User: What is the target, and where does the binder sit? The binder is a nanobody, numbered sequentially along its chain.

Target sequence: MYIKTDPKNSEGSSRTLLFHQDPDIRLDAALQLGGDTNRIADQRLALEALTTALEDPCSTVQEAVLQSLMRMSVKNG

Starting nanobody: QVQLVESGGGLVQPGGSLRLSCAASGFTLSNYPTGWYRQAPGKQRELVARFLVSDGAMYADSVKGRFTISGDNAKNTVYLQMNSLKPEDTAVYYCNANALDLGPTIRYYSYWGQGTQVTVSS

In silico complex, binder last:
């Protein structure tokens, strides 16, 4: 199950990261996606969105994406 | 060894339709997020549609309701159905897949096709 309307959940943050025009807002979404979540579906969605956003044209967004991926990879041990 | 090959572009009138195909070799597309980007002259490349393995598809607002991404696992191919085309949709369309390995060292691979031109003009 996922929720489509709130930018603070994984679906909303994923859409914001992938499509929002303002790089500062995309950066915040990238950091939110790397935060803690209990839901496996949210973790998978976040990983896929962050991986996609490694192609973001803004280097500060790319750095935030990488930081979030690194945080998630520490939990995969 | 990994390849993505797009096809299906062309010239079409406003209101028309095209279906783009992206055939993959060297890996199984359904294991990875895939999607379509486009780039018009003088503009940055933009994400049009993304097929998320875990959650289905997301679309840019400018194409939502008109474009549909889909896949055929047996053919290892992803499609972009483009309906109600507008001159603003004119661009080179690229297929992309990302592979991420979160082992002890993060390894990221991004694969792109050669692009296929879509021109929407009366």
């Amino acid at each position: 199950m996922y929720i489509k309307t709130d930018p603070k959940n994984s679906e909303g943050s994923s859409r914001t990261l992938l499509f929002h025009q303002d790089p500062d807002i995309r950066l915040d979404a990238a950091l939110q996606l790397g935060g803690d979540t209990n839901r496996i579906a949210d973790q998978r969605l976040a990983l896929e969105a962050l991986t996609t956003a490694l192609e973001d044209p803004c280097s500060t967004v790319q750095e935030a994406v990488l930081q979030s991926l690194m945080r998630m990879s520490v939990k995969n041990g | 060894q990994v390849q993505l090959v797009e096809s299906g572009g062309g010239l079409v009138q406003p209101g028309g339709s095209l279906r783009l195909s992206c055939a993959a070799s060297g890996f199984t597309l359904s294991n990875y997020p895939t999607g379509w980007y486009r780039q018009a002259p003088g503009k940055q490349r933009e994400l049009v549609a993304r097929f998320l393995v875990s959650d289905g598809a997301m679309y840019a607002d400018s194409v939502k309701g008109r474009f549909t991404i889909s896949g055929d696992n047996a053919k290892n191919t992803v499609y972009l159905q483009m309906n109600s085309l507008k001159p603003e949709d004119t661009a080179v369309y690229y297929c992309n897949a990302n592979a991420l390995d979160l082992g002890p060292t993060i390894r990221y691979y991004s694969y792109w096709g050669q692009g296929t031109q879509v021109t929407v003009s009366s």

Model: The target is a HEAT repeat domain-containing protein from Nitrospirales, possibly just one domain of it. The site is mostly helical, taking in target R15, L18 and F19, the stretch from R44 to E55, and L69, M70 and S73. Nothing here is measured: all structures and effects on binding are model predictions.

User: The first trial is R50→E, in the binder's CDR2. What happens?

Model: A large predicted loss. R50 lies against target T52 and hydrogen-bonds to it, whereas the glutamate variant cannot be placed reliably. A shorter, negative side chain probably suits this acidic helix badly. The starting design remains the incumbent, the best so far.

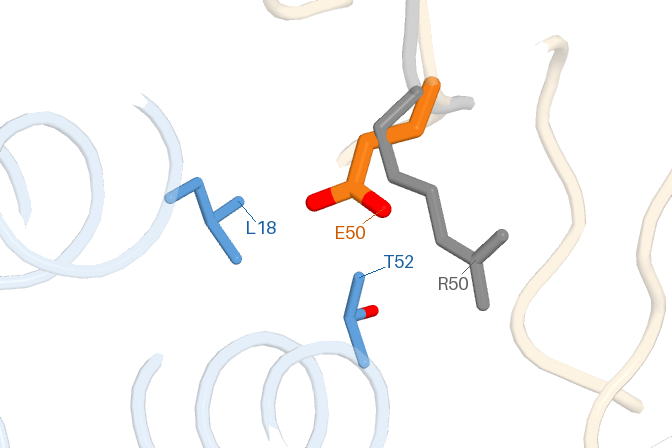
R50→E overlaid on the earlier pose near target L18 and T52, with the old side chain gray, the new one orange and target residues blue. Each close-up shows one of several predicted models, with close polar atoms joined by dashes; the text counts only contacts that most of the models share.

User: What about N98→H with L102→N, both in CDR3?

Model: The pair is expected to reduce affinity and is dropped. N98 only grazes target T51, T52 and E55, while L102 rests on target L47 and S73. The variant has no dependable pose, and this trial cannot assign blame to either mutation.

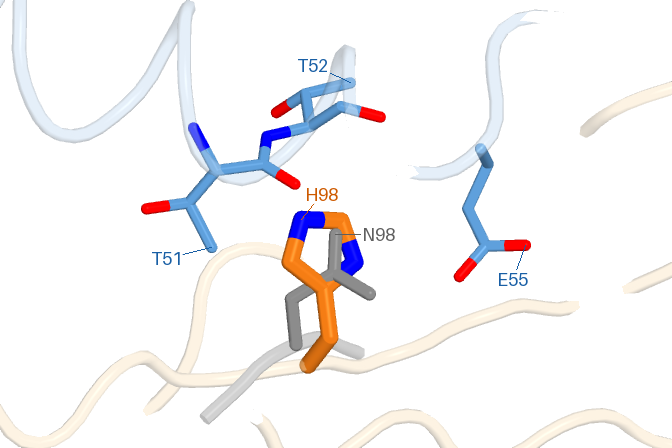
N98→H with target T51, T52 and E55.

User: And M58→E, in CDR2?

Model: It is computed to be strongly unfavorable, so methionine stays. M58 lies across target R15 and F19. Glutamate might seem a partner for the arginine, but the pose becomes uncertain, perhaps because a charge is a poor cover for F19's ring.

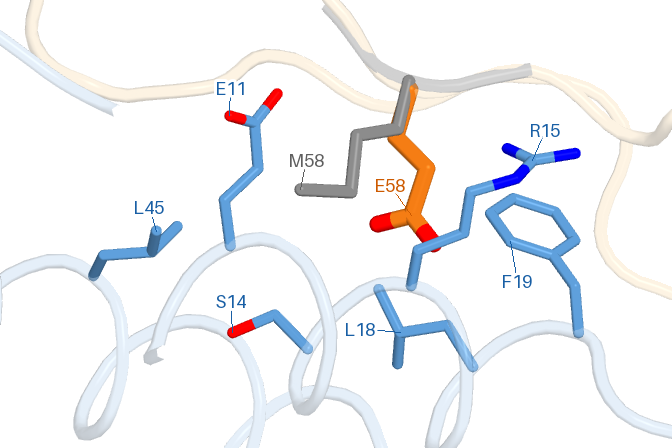
M58→E overlaid on the earlier pose, with target R15, L18, F19 and L45.

User: How does S110→A in CDR3 fare?

Model: Predicted affinity is about the same, and the incumbent stands. The serine's hydrogen bond to target E55 goes, as does binder R45's salt bridge to it, while binder N98 gains a bond to the target T51 backbone. The hydroxyl appears dispensable.

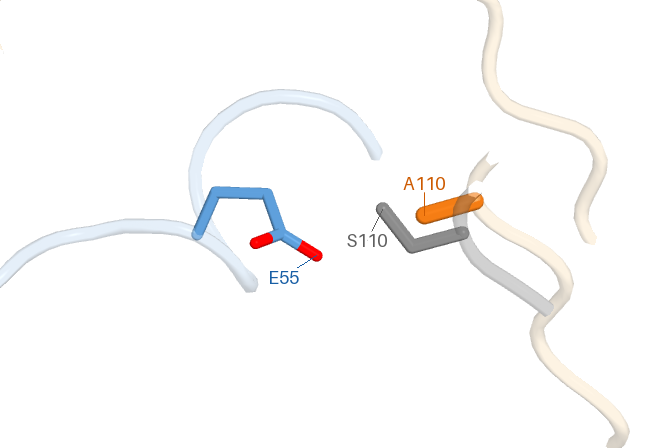
S110→A with target E55.

User: What does L52→N in CDR2 do?

Model: It is computed to be neutral and is not kept. Leucine leans on target E48, whereas asparagine only brushes E48 and L45. Binder S54, M58 and Y108 each lose a contact, but R50 settles against target L18 and E48, which may compensate.

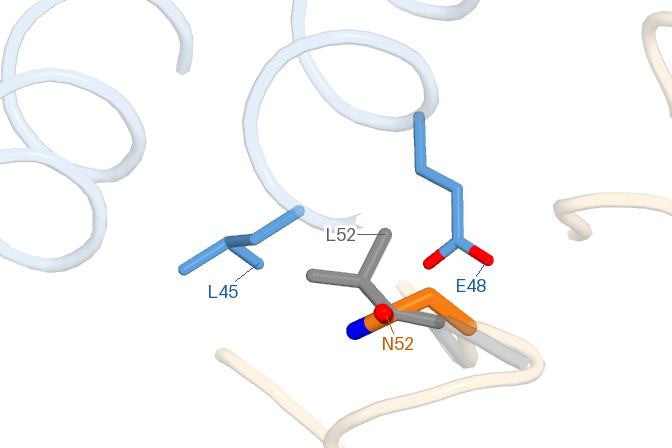
L52→N with target L45 and E48.

User: Suppose P33→R in CDR1 comes with Y108→T in CDR3?

Model: Expected affinity hardly moves, so neither is adopted. Arginine keeps proline's contact with target E48 and adds a salt bridge. Threonine still reaches target L54, but gives up tyrosine's contacts with T51 and E55, including the hydrogen bond. A gain and a loss could be cancelling, though the pair cannot show that.

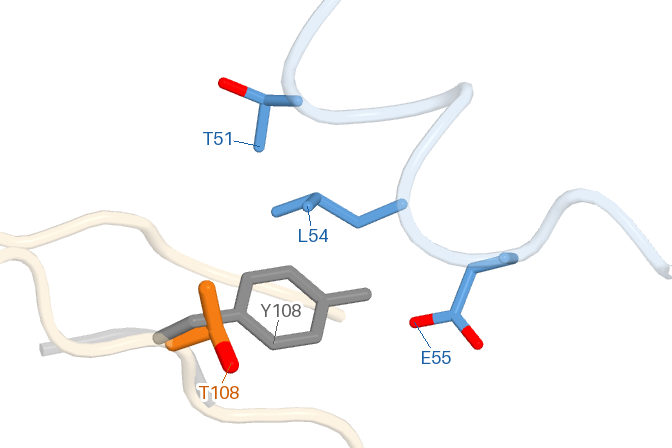
Y108→T with target T51, L54 and E55.

User: And P33→N alone?

Model: This is a better predicted binder and becomes the incumbent. Proline sits against target E48, while asparagine just skims E48, T51 and T52. Binder N98 gains a hydrogen bond to the target T51 backbone, R45 loses its bridge to target E55, and Y108 leaves T51. Similar shifts accompany neutral trials, so the contacts do not explain the result.

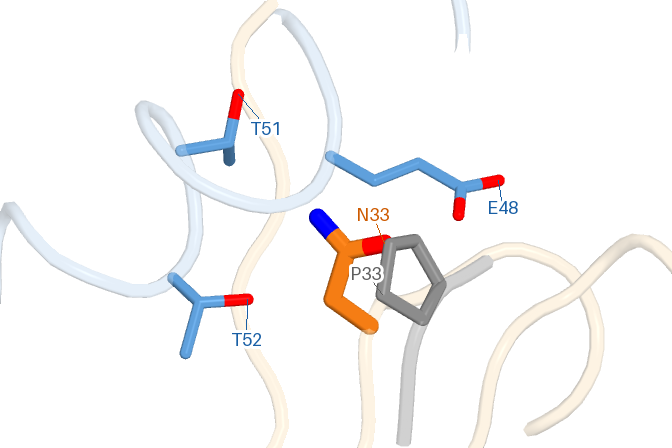
P33→N with target E48, T51 and T52.

User: What does N98→H do by itself on this incumbent?

Model: It is expected to give a weaker binder, so asparagine stays. Histidine contacts target T51 and T52 and hydrogen-bonds to T52, but forfeits the bond to T51's backbone. The smaller amide probably fits this spot better than a ring.

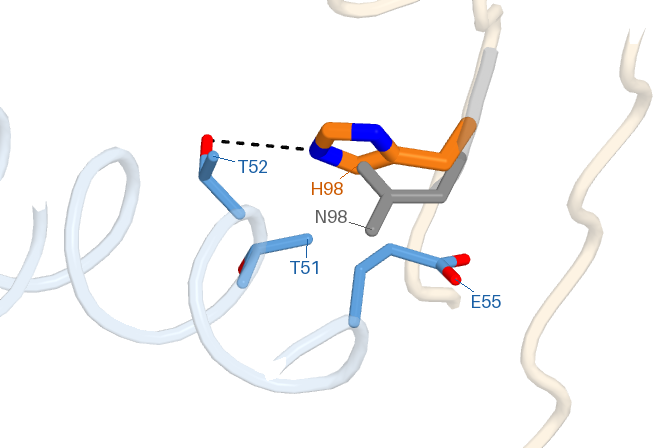
N98→H with target T51, T52 and E55.

User: How about Y108→K?

Model: A predicted loss, and it is set aside. Tyrosine rests on target L54 and hydrogen-bonds to E55. Lysine keeps only the L54 contact and forms no salt bridge. The missing bond may matter, although threonine also lacks it, with no predicted net cost when paired with P33→R.

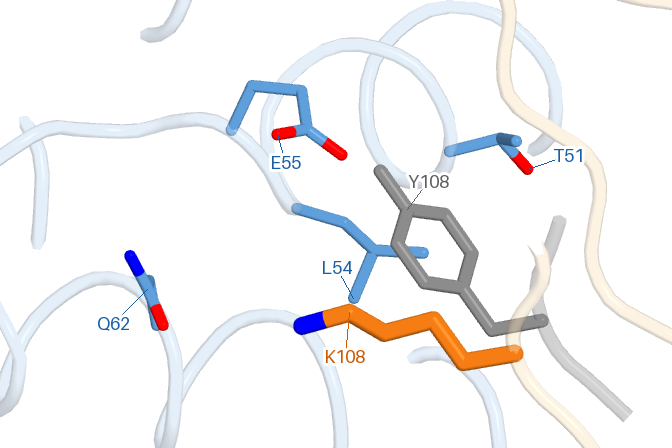
Y108→K with target T51, L54, E55 and Q62.

User: What comes of M58→F?

Model: No real change in predicted affinity, so the incumbent holds. Phenylalanine keeps the contacts with target R15 and F19 and adds L45. Meanwhile binder D55 comes near the like-charged target E48, and L102 leaves target S73. The site seems to accept a larger nonpolar group without rewarding it.

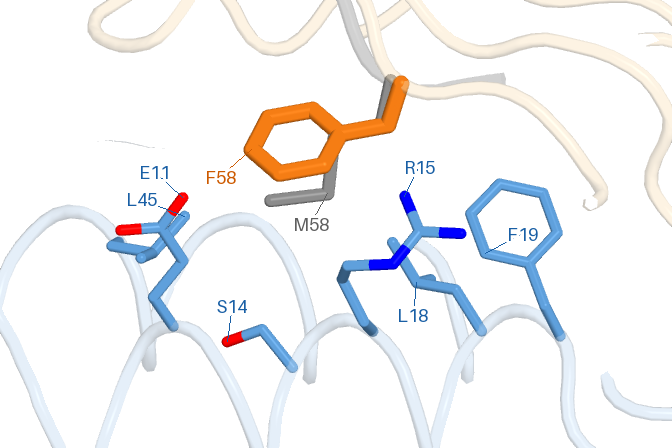
M58→F with target R15, L18, F19 and L45.

User: And L102→G?

Model: It is computed to make little difference and is not carried forward. Leucine touches target S73, while glycine has no lasting contact. Binder N98 picks up a bond to the target T52 backbone. This leucine seems to contribute little.

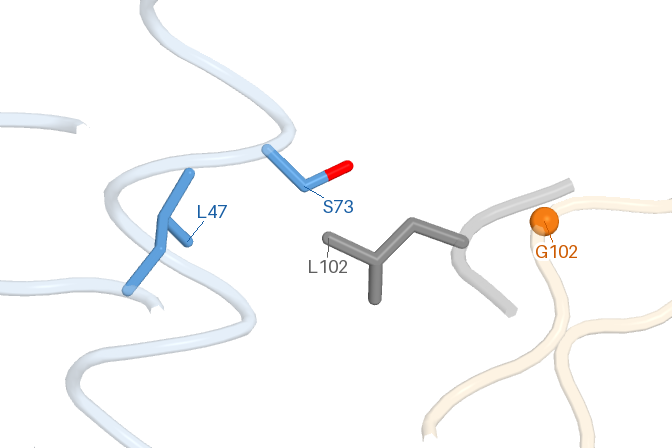
L102→G with target L47 and S73.

User: What about S110→D?

Model: It is expected to reduce affinity sharply and is discarded. Serine's hydrogen bond to target E55 gives way to two negative charges side by side, and binder W112 loses its own bond to E55. Since alanine is tolerated on the starting design, repulsion is a likelier cause than the missing hydroxyl.

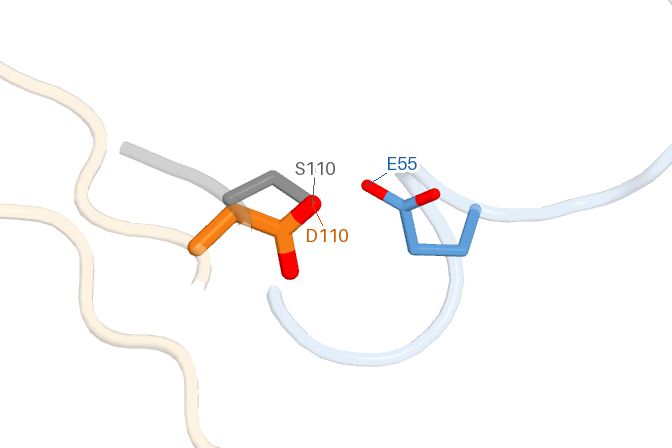
S110→D with target E55.

User: How do M58→L and N98→H fare together?

Model: They make a poorer predicted binder, and neither is kept. Leucine holds target F19 but loses R15. Histidine lies against target T51 and T52 without asparagine's bond to the backbone. N98→H alone is already a predicted loss, so it could account for this.

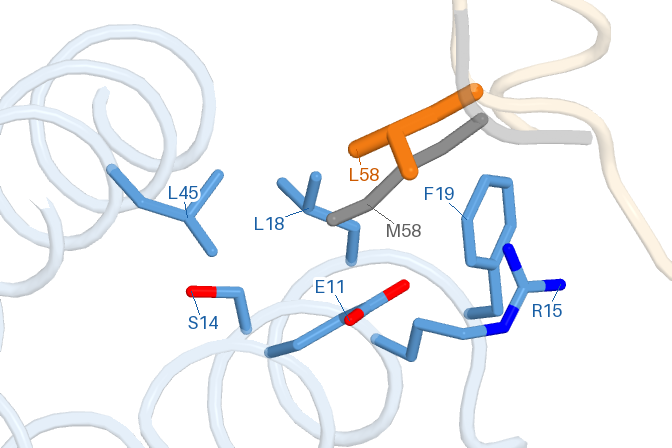
M58→L with target R15, L18, F19 and L45.

User: What does D55→T in CDR2 do?

Model: It is expected to enhance affinity, and it joins P33→N in the incumbent. The aspartate has no steady partner, whereas threonine nestles against target L45 and hydrogen-bonds to E48, through both backbone and side chain. Its methyl group and uncharged hydroxyl plausibly suit a leucine beside an acid. Binder L102 also shifts from target S73 to L47.

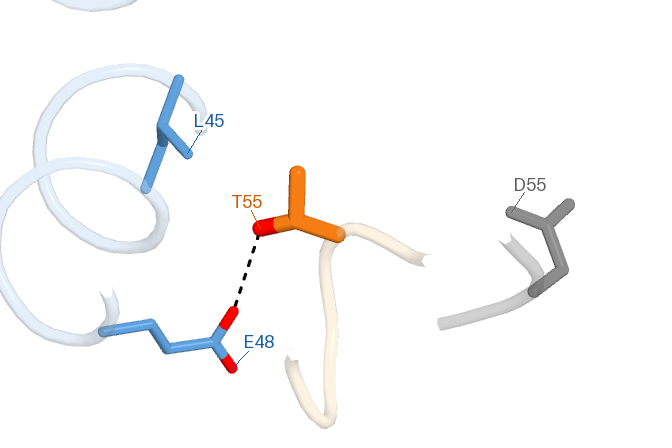
D55→T near target L45 and E48, with the old binder overlaid on the new pose.

User: And M58→L alone?

Model: Predicted affinity is essentially level, so methionine remains. Leucine again keeps target F19 and lets go of R15. Given the results with phenylalanine and glutamate, nonpolar cover for F19 looks like this position's main job.

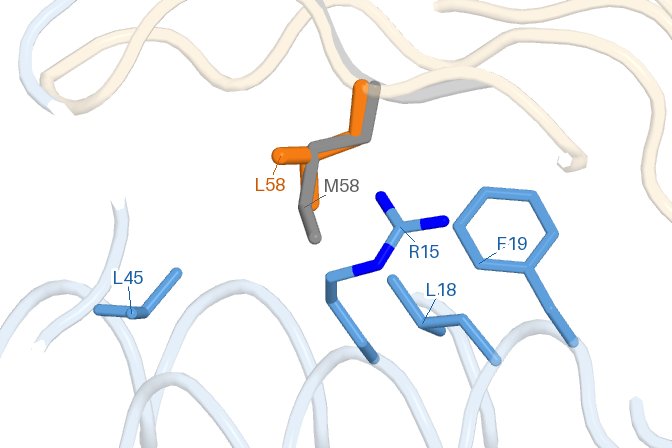
M58→L with target R15, L18, F19 and L45.

User: What about V53→P in CDR2 with A99→S in CDR3?

Model: The pair is computed to be favorable, and both enter the incumbent. Valine's backbone hydrogen bond to target E48 is replaced by proline resting against that residue, and binder S54 gains contact with target L45. Position 99 goes from grazing target T51 to no stable contact. Proline may stiffen the loop helpfully, but neither mutation is tested alone, so neither gets the credit.

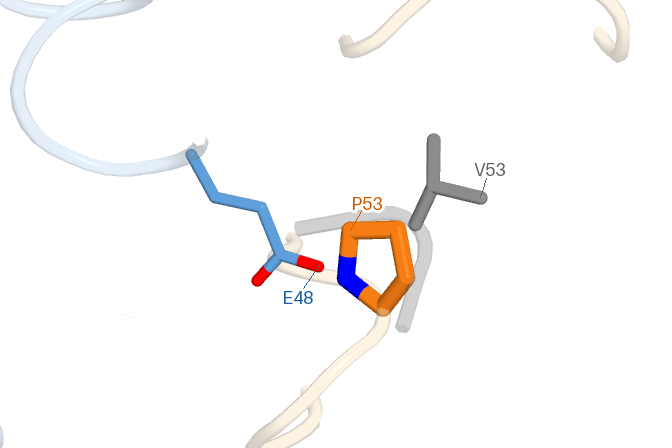
V53→P with target E48.

User: How does M58→L fare on this incumbent?

Model: It is again computed to be neutral and is left out. Methionine spans target R15 and F19, and leucine touches only F19, so the altered loop does not seem to change what this position tolerates.

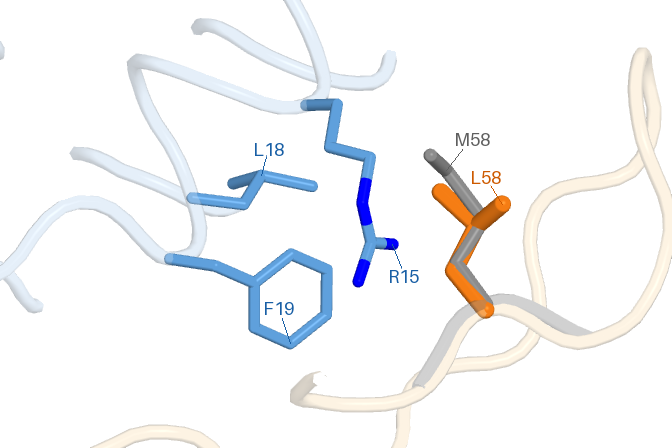
M58→L with target R15, L18 and F19.

User: Which design is best overall?

Model: The one carrying P33→N, V53→P, D55→T and A99→S. It is expected to be a much stronger binder than the start, and its interface is modelled with confidence. In that model, binder T55 retains its contact with target L45, while S54 supplies the hydrogen bonds to E48.

Final nanobody: QVQLVESGGGLVQPGGSLRLSCAASGFTLSNYNTGWYRQAPGKQRELVARFLPSTGAMYADSVKGRFTISGDNAKNTVYLQMNSLKPEDTAVYYCNANSLDLGPTIRYYSYWGQGTQVTVSS

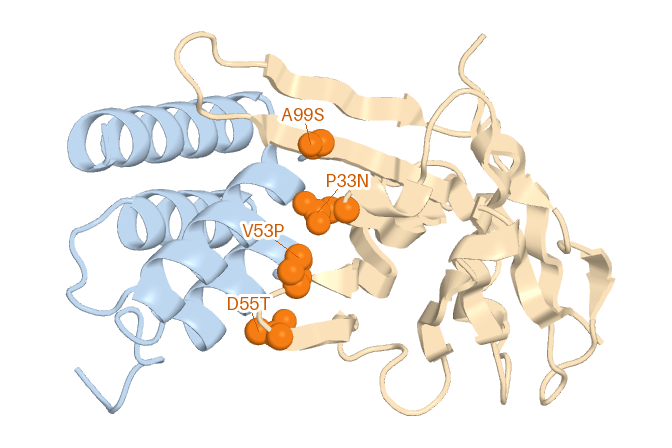
The whole final complex, with the target pale blue, the binder pale orange and side chains that differ from the start as orange spheres.

User: So what does this target want from a binder?

Model: The predictions favor nonpolar cover for its hydrophobic patches and mostly uncharged polar groups along its acidic helix.

Target F19 is covered by binder L47, A60 and M58, with leucine or phenylalanine also tolerated at 58. Binder L100 and I106 meet target L69 and M70, and binder D61 pairs with target R15, though these are untested.

Around target L45 and E48, the predictions favor binder T55 beside the hydrogen-bonding S54, with P53 supported only in combination with S99. They also favor asparagine at 33, arginine at 50 against target T52, and asparagine at 98 against the T51 backbone. Target E55 takes hydrogen bonds from binder Y108, W112 and S110, although alanine serves at 110. Binder positions 52 and 102 appear forgiving.

The predictions disfavor histidine at binder position 98 and lysine at 108. Above all, they argue against acidic side chains at 50, 58 and 110, each of which brings a large predicted loss.